# Mutating a Nanobody Against a Cro Repressor-like Protein

The target is a CRO repressor-like DNA-binding protein from Clostridium; the binder is a nanobody.

Target sequence, numbered from its first residue: MREKRCLTPLGITCKKMMVEKSISQAELAKRVGTSSKYLDLIFHGDRTGKKYILRIIRELGIDSENIKENYSL

Starting nanobody, numbered sequentially rather than by an antibody scheme: QVQLVETGGGLVQPGGSLRLSCTASGFTFSSAYLTWYRQAPGKQRELVAVIFPGGGDTNYTDSVRGRFTISRDNTKNMVYLQMNSLKPEDTAVYYCNVLFSTSWGQGTQVTVSS

A model of the two together, with the target as the first chain:
Amino acid sequence: MREKRCLTPLGITCKKMMVEKSISQAELAKRVGTSSKYLDLIFHGDRTGKKYILRIIRELGIDSENIKENYSL
Amino acid sequence: QVQLVETGGGLVQPGGSLRLSCTASGFTFSSAYLTWYRQAPGKQRELVAVIFPGGGDTNYTDSVRGRFTISRDNTKNMVYLQMNSLKPEDTAVYYCNVLFSTSWGQGTQVTVSS
Repeated sequence: MREKRCLTPLGITCKKMMVEKSISQAELAKRVGTSSKYLDLIFHGDRTGKKYILRIIRELGIDSENIKENYSL
Repeated sequence: QVQLVETGGGLVQPGGSLRLSCTASGFTFSSAYLTWYRQAPGKQRELVAVIFPGGGDTNYTDSVRGRFTISRDNTKNMVYLQMNSLKPEDTAVYYCNVLFSTSWGQGTQVTVSS
């Protein structure tokens, strides 16, 4: 009847990086300039997140040489 | 293993154009977020552009918005960066990648100089 929302590959990877960096979703939302609820929509594929994607990448340190593993989507 | 090969760099005058190409392998290309980065001498590598899977939504850092266009060809596993109205500050080694990958190609040098 009701569909359970699943994280997209982007959402899964972002959640993993948040854990590794000890950044809560509320804190990420603050740094990126949006709400925790809107980040949830992005991570579950309900919104593309086009406006925020570069800031999310930067805040999660994706362009850092220090990432231990490849997290290809 | 992710593998990336960038081509198309060169020497160009201010106001000129270049088109960079990137051949990618080692991942499911059509479902990937693809990126271009650049690294100027003495600076950290910076994200320039991203293209989404599916409908191909894009975004750019402010310094290149309106001048650079990222695009993709899923049938050839290619990602492109069309660079117009080039400025000396665009001089850098340009790298493509897939989002969250830490594997990097050799990059391609772009030099904008009169």

All structures here, and every gain, loss or neutral effect described, are computational estimates rather than measurements.

## 1. Trial 1: A32->Q/Y33->Q

The starting design is the first reference. Both mutations fall in CDR1 and put a polar, uncharged glutamine in place of the original residue. In the reference, binder A32 has no steady contact with the target, while binder Y33 rests its ring against target L10.

The pair is computed to be strongly unfavorable, and the starting design remains the reference. The model gives no reliable placement for either glutamine, so there are no new contacts to read. A likely reason is that glutamine lacks the aromatic surface that Y33 offers to the greasy side chain of L10.

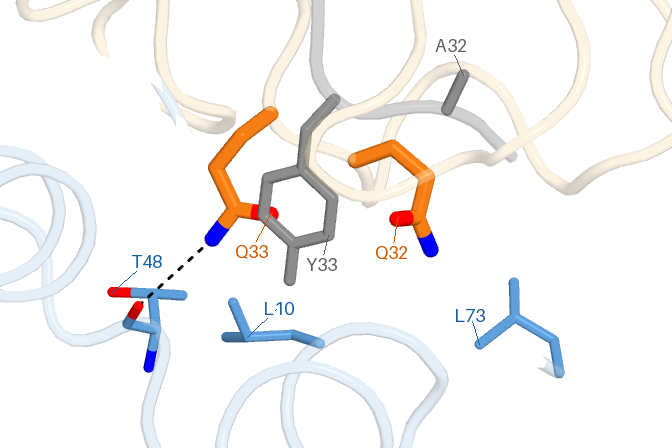
Close-up of Y33->Q and A32->Q, with the old side chains in gray, the new ones in orange and target residues L10, T48 and L73 in blue. These views use one predicted model apiece and draw its polar contacts as dashes; some don't hold up in repeat predictions, and the text doesn't count them.

## 2. Trial 2: L99->S/F100->Y

These mutations sit side by side in CDR3. Binder L99 touches target I57, and binder F100 reaches a largely hydrophobic group: target L10, T13, I62 and L73. Serine is small and polar; tyrosine keeps the ring of phenylalanine but adds a hydroxyl.

Predicted affinity is much lower, so the reference does not change. Neither new side chain is placed with confidence. Both mutations add polarity where the old residues met mostly nonpolar ones, which may be the problem, but the trial cannot divide the loss between them.

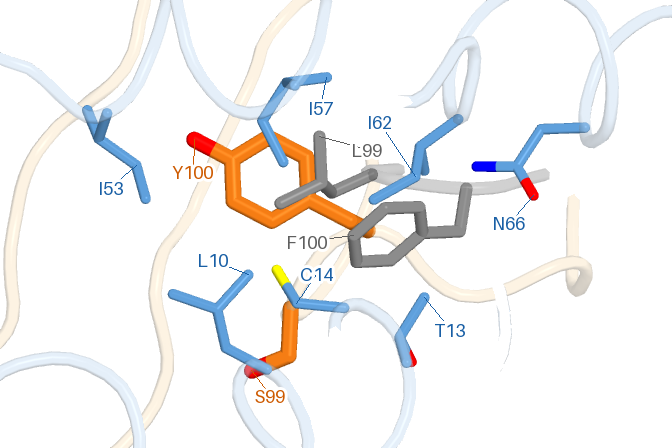
Close-up of F100->Y and L99->S, with target residues L10, T13, C14, I53, I57, I62 and N66.

## 3. Trial 3: F27->K/N59->Q

Binder F27, in CDR1, makes no steady contact with the target. Binder N59, in CDR2, does more: its side chain hydrogen-bonds to the backbone of target K50 and also lies against target L54. Glutamine carries the same amide group as asparagine on a longer side chain.

The modelled interaction gets weaker, though not as drastically as in the first two trials, and the starting design stays the reference. Neither new residue has a dependable position. The extra length of Q59 may not suit a spot that N59 fills well, but F27->K could also contribute.

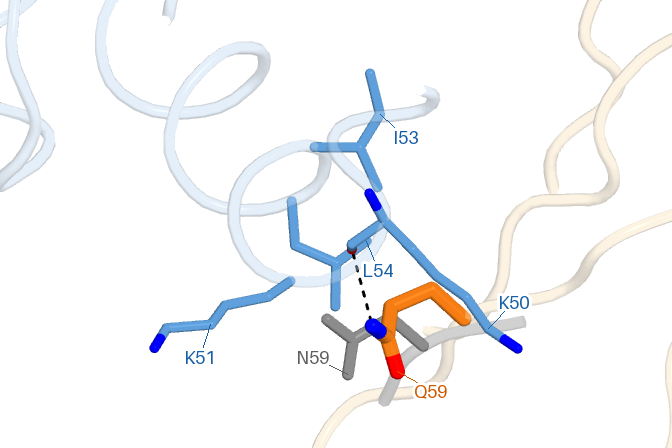
Close-up of N59->Q, with target residues K50, K51, I53 and L54.

## 4. Trial 4: F52->Y/G54->N

Both positions are in CDR2. Binder F52 lies against target T48, K50 and I53, whereas binder G54 has no steady contact. The first mutation adds a hydroxyl to an aromatic ring; the second gives a bare glycine a polar side chain.

Predicted binding is improved, and both mutations are carried into a new reference. Y52 keeps all three of the old contacts and adds a hydrogen bond to the backbone of target T48. Elsewhere, binder F100 now meets target I57 and binder T102 meets target I62. N54 still touches nothing steadily. The added hydrogen bond is a plausible source of the gain, although the two mutations were not separated.

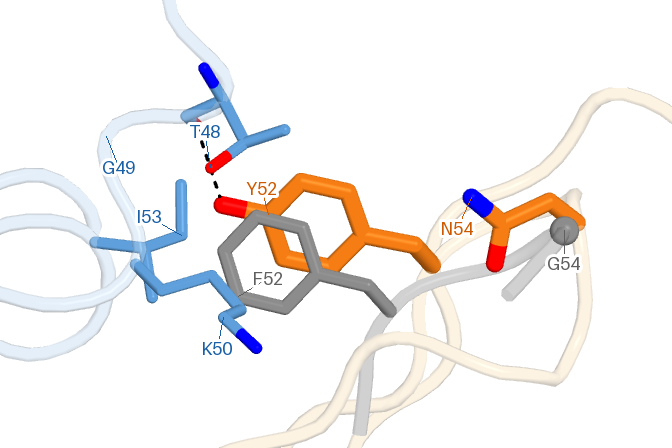
Close-up of F52->Y and G54->N, with target residues T48, G49, K50 and I53.

## 5. Trial 5: Y52->N/N59->Q

Here the new Y52 is replaced by asparagine, and N59->Q returns with a different partner. Y52 contributes its hydrogen bond to the T48 backbone and its contacts with target T48, K50 and I53. N59 contributes its hydrogen bond to the K50 backbone and its contact with L54.

The pair is computed to be far less favorable than the reference, which is kept. N52 has no steady contact, and Q59 only grazes target K50, I53 and L54. The binder also shifts, costing V50 its contact with I53, D57 its contact with K50, and T102 its contact with I62. Losing the aromatic ring at position 52 probably matters, but the shared change leaves the blame undivided.

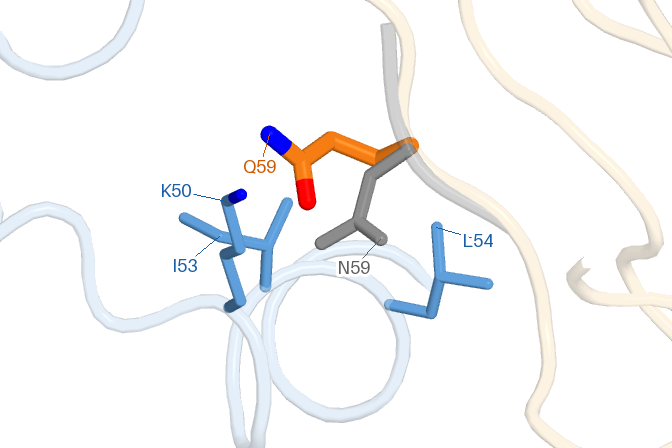
Close-up of N59->Q, with the old binder laid onto the new pose and target residues K50, I53 and L54.

## 6. Trial 6: S31->I/Y52->L

Binder S31, in CDR1, has no steady contact, and isoleucine would make it larger and hydrophobic. At position 52, leucine would keep a hydrophobic side chain but remove both the ring and the hydroxyl that serve target T48, K50 and I53.

Predicted affinity falls sharply, and the reference stands. The model does not settle on a position for either new residue. Leucine cannot supply the tyrosine side chain's hydrogen bond, which is one likely cause; the effect of I31 cannot be judged from this pair.

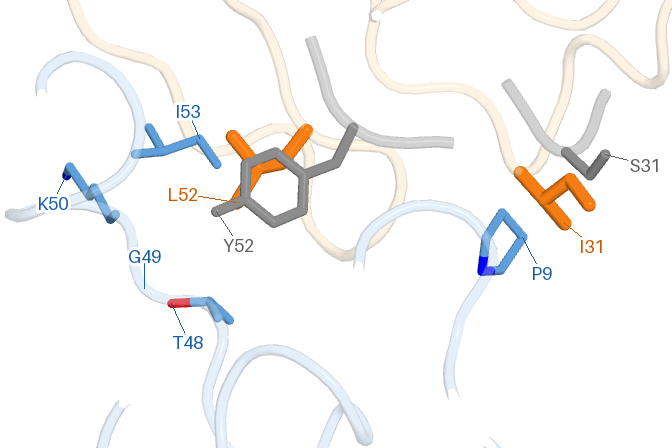
Close-up of Y52->L and S31->I, with target residues P9, T48, G49, K50 and I53.

## 7. Trial 7: V50->A/F100->V

Both mutations trim hydrophobic side chains. Binder V50, in CDR2, touches target I53, L54 and I57. Binder F100 now contacts target T13, C14, M17, I57, L60 and G61.

The modelled interaction becomes much weaker, so neither mutation is kept. The new side chains have no trustworthy placement. Smaller residues offer less hydrophobic surface to this part of the target, a reason that could apply to either position or to both.

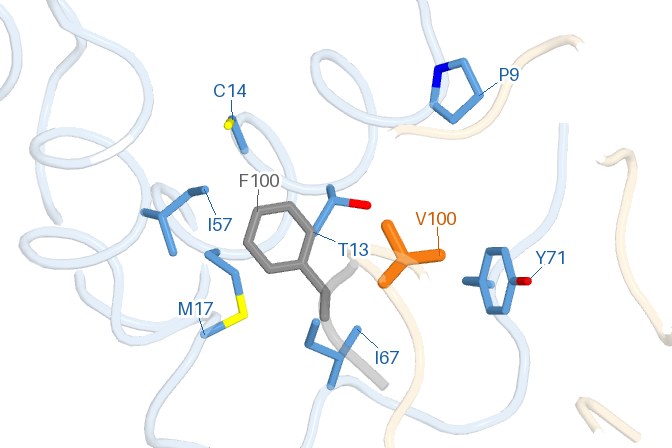
Close-up of F100->V, with target residues P9, T13, C14, M17, I57, I67 and Y71.

## 8. Trial 8: D57->Y/F100->Y

Binder D57, in CDR2, touches target K50 and forms a salt bridge with it. Tyrosine would replace that negative charge with a neutral ring. At position 100, tyrosine is tried again, now against the broad set of contacts F100 makes in the current reference.

The result is computed to be strongly unfavorable, and the reference is retained. Neither tyrosine is confidently positioned. Y57 cannot pair its charge with the lysine as aspartate does, and Y100 brings a hydroxyl to a mainly hydrophobic site; either could be costly.

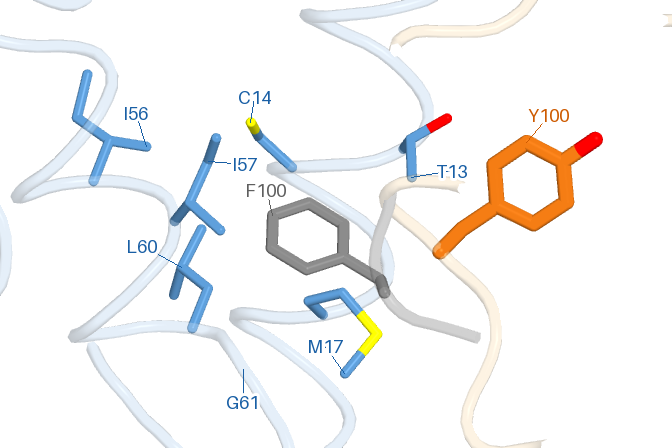
Close-up of F100->Y, with the variant laid onto the earlier design's pose and target residues T13, C14, M17, I56, I57, L60 and G61.

## 9. Trial 9: S31->I/Y33->H

S31->I reappears, this time beside a mutation of its CDR1 neighbor. Binder S31 still lacks a steady contact, and binder Y33 still rests on target L10. Histidine is smaller than tyrosine but also aromatic.

Predicted binding is improved, and both mutations join the reference. I31 now meets target P9, while H33 keeps the contact with L10. The pose shifts: binder T61 gains a hydrogen bond to target R58, and T102 gives up I62. The new hydrophobic contact at P9 may help, but Y33->H and the shift arrive with it.

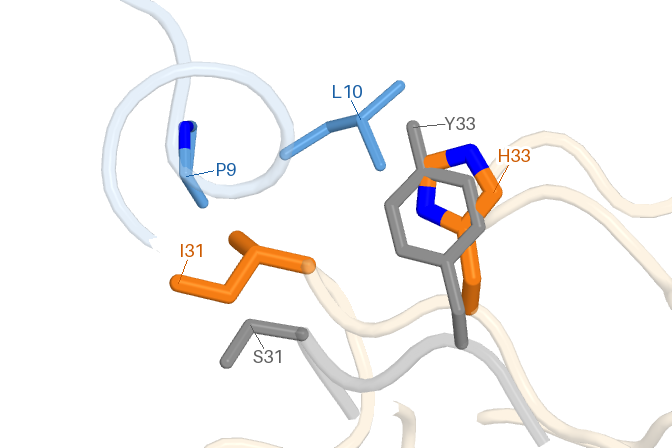
Close-up of Y33->H and S31->I, with target residues P9 and L10.

## 10. Trial 10: D57->N/N59->G

Binder D57 has its salt bridge and contact with target K50; nearby, N59 hydrogen-bonds to the K50 backbone and touches L54. Asparagine is close to aspartate in size but uncharged, and glycine has no side chain beyond a hydrogen.

Predicted affinity is much lower, and the reference is unchanged. N57 still touches K50, but without the salt bridge, and G59 is left with only a faint contact to L54. Lost charge at 57 and a lost side chain at 59 are both reasonable explanations.

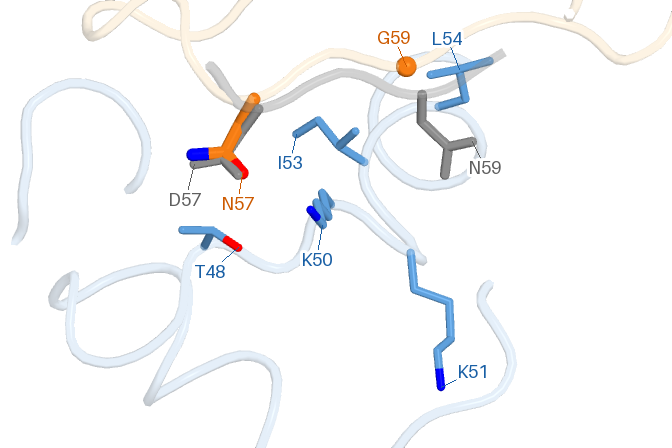
Close-up of N59->G and D57->N, with target residues T48, K50, K51, I53 and L54.

## 11. Trial 11: D57->N/T102->Q

D57->N is paired here with a CDR3 mutation. Binder T102 touches target I67, and glutamine would be longer while staying polar. D57 again starts from its salt bridge with K50.

The pair is computed to be highly unfavorable, so the reference carries on as before. Neither replacement has a reliable pose. The missing negative charge opposite K50 is again a likely contributor, but the part played by Q102 stays unknown.

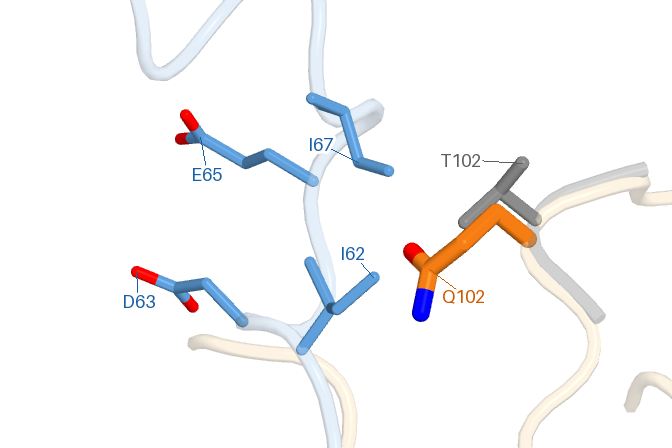
Close-up of T102->Q, with the variant laid onto the earlier design's pose and target residues I62, D63, E65 and I67.

## 12. Trial 12: L34->M/G56->R

Neither binder L34, in CDR1, nor binder G56, in CDR2, has a steady contact with the target. Methionine is another hydrophobic residue; arginine brings length and a positive charge.

The modelled interaction gets stronger, and both mutations enter the reference. Yet M34 and R56 also lack steady contacts, so the contacts do not explain this gain.

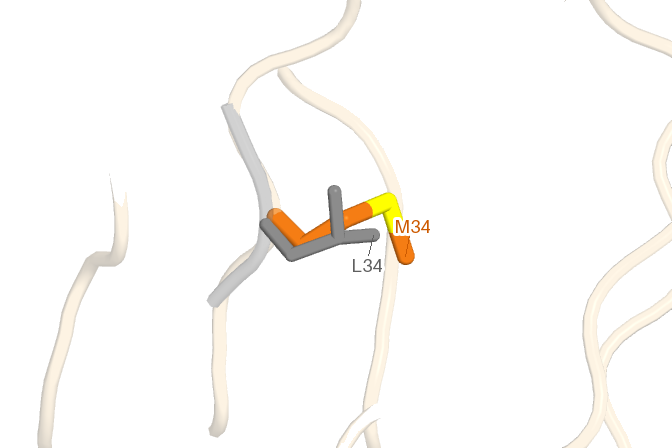
Close-up of L34->M, with no target residue close enough to be drawn.

## 13. Trial 13: Y52->F/F100->L

In the current reference, the Y52 side chain hydrogen-bonds to the backbones of target T48 and K50 and lies against T48, K50 and I53. Phenylalanine would remove only its hydroxyl. F100 covers T13, C14, M17, I57, L60 and G61; leucine is hydrophobic but not aromatic.

Predicted binding is greatly reduced, and the reference holds. F52 keeps the three side contacts but loses the hydrogen bonds. L100 reaches only T13, M17 and I62, while T102 picks up target E69. The lost hydrogen bonds and the narrower reach at 100 both fit the result.

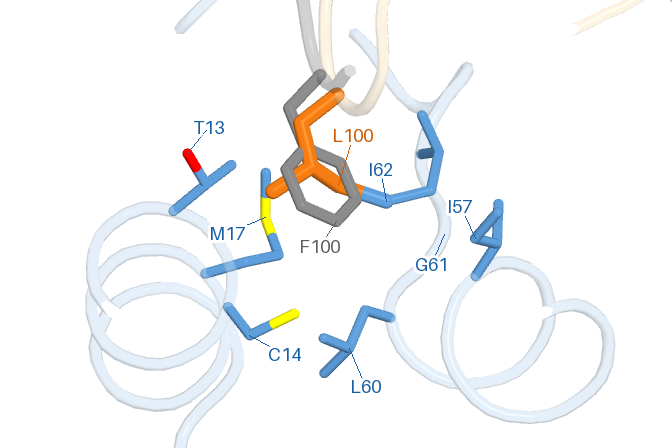
Close-up of F100->L, with target residues T13, C14, M17, I57, L60, G61 and I62.

## 14. Trial 14: T35->S/F100->Y

Binder T35, in CDR1, makes only a marginal contact with target I57, and serine is slightly smaller. F100->Y is tested with this third partner.

The variant is computed to be far less favorable, and F100 stays in the reference. S35 has no steady contact. Y100 keeps T13 but otherwise moves to target I62, I67 and Y71, and the shifted pose costs V50 its contacts with I53 and I57. The added hydroxyl may be poorly suited to the pocket that F100 occupies.

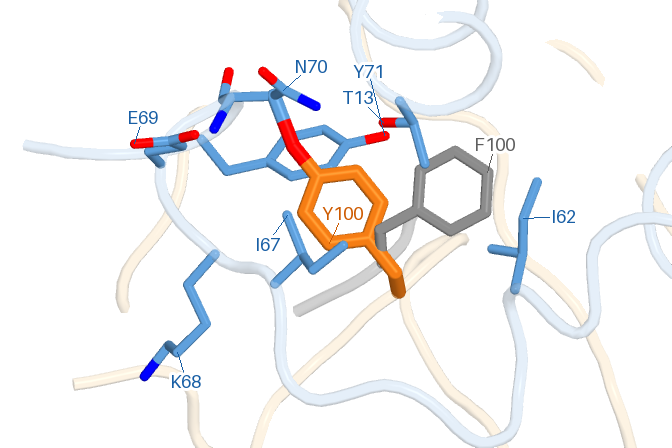
Close-up of F100->Y, with target residues T13, I62, I67, K68, E69, N70 and Y71.

## 15. Trial 15: Y52->H/D57->Y

Two CDR2 residues that meet target K50 change together. Y52 brings its hydrogen bonds and ring contacts; D57 brings its salt bridge. Histidine is a smaller aromatic residue, and tyrosine lacks aspartate's charge.

Predicted affinity drops heavily, and neither mutation is adopted. H52 loses all steady contact, while Y57 touches T48 instead of K50. An aromatic ring alone does not seem enough at 52, though the lost salt bridge may weigh just as much.

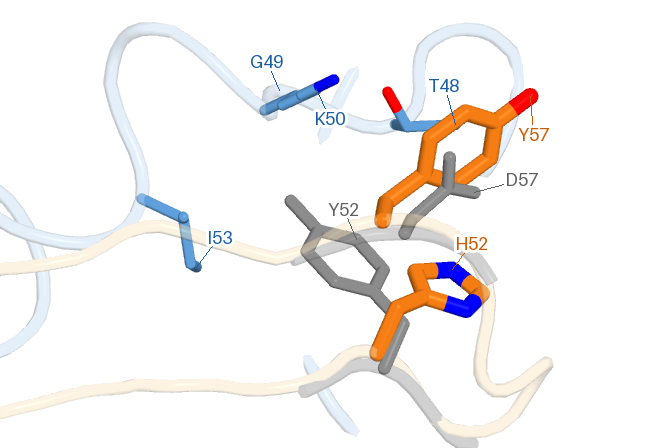
Close-up of Y52->H and D57->Y, with target residues T48, G49, K50 and I53.

## 16. Trial 16: V50->R/N59->L

Binder V50 touches target I53, L54 and I57, and arginine would put a long, charged side chain there. N59 has its hydrogen bond to the K50 backbone and its contact with L54; leucine is similar in size but cannot make that bond.

The modelled interaction is much weaker, and the reference is unchanged. Neither new side chain is placed with confidence. A charge among hydrophobic residues and a missing hydrogen bond are both plausible causes.

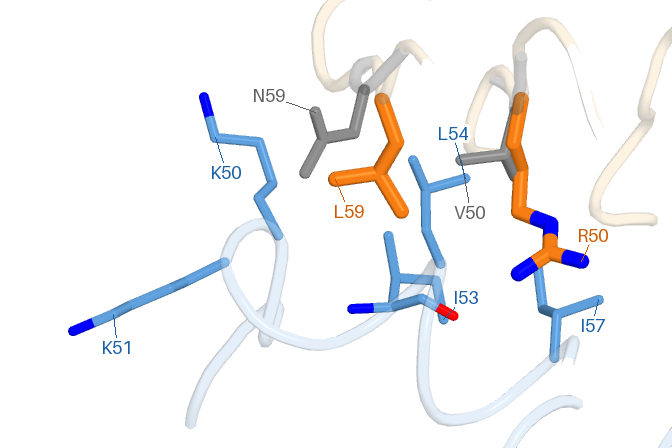
Close-up of V50->R and N59->L, with the variant laid onto the earlier design's pose and target residues K50, K51, I53, L54 and I57.

## The final design

The best design is the reference set in trial 12. It combines S31->I, Y33->H, L34->M, F52->Y, G54->N and G56->R, and its predicted affinity is far higher than that of the start.

Final nanobody sequence: QVQLVETGGGLVQPGGSLRLSCTASGFTFSIAHMTWYRQAPGKQRELVAVIYPNGRDTNYTDSVRGRFTISRDNTKNMVYLQMNSLKPEDTAVYYCNVLFSTSWGQGTQVTVSS

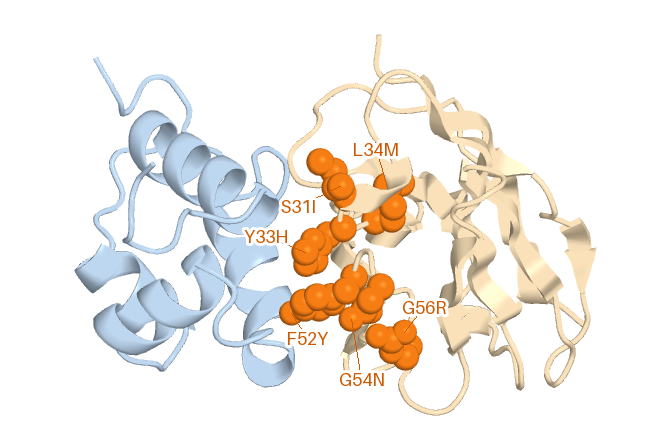
The whole final complex, with the target in pale blue, the binder in pale orange and the side chains that differ from the start as orange spheres.

## What this target wants from a binder

The predictions favor a hydrophobic center with polar and charged contacts around target K50. At position 100, phenylalanine is preferred: tyrosine, valine and leucine all appear in losing pairs. Valine at 50 suits the surface formed by I53, L54 and I57, where a smaller alanine or a charged arginine fares badly in combination. L99 adds a contact with I57, but its only test is shared with F100->Y.

Around K50, tyrosine at 52 offers both a ring and hydrogen bonds; phenylalanine, histidine, leucine and asparagine each do worse in pairs. Aspartate at 57 supplies a negative charge for the lysine, and neither asparagine nor tyrosine replaces it well. Asparagine at 59 is favored over glutamine, glycine and leucine, again always with a second mutation present.

In CDR1, isoleucine at 31 and histidine at 33 do well together against P9 and L10, while glutamine at 33 belongs to a losing pair. The carried residues at 34, 54 and 56 have no steady contacts, so their value remains unexplained. L47, which touches L54 and I57, and T61, which hydrogen-bonds to R58, are never varied.

The things to avoid, then, are polar or shrunken side chains in the hydrophobic center, and the loss of charge or hydrogen bonding near K50. Because every trial changes two residues, these are predicted preferences, not separate effects proven for each position.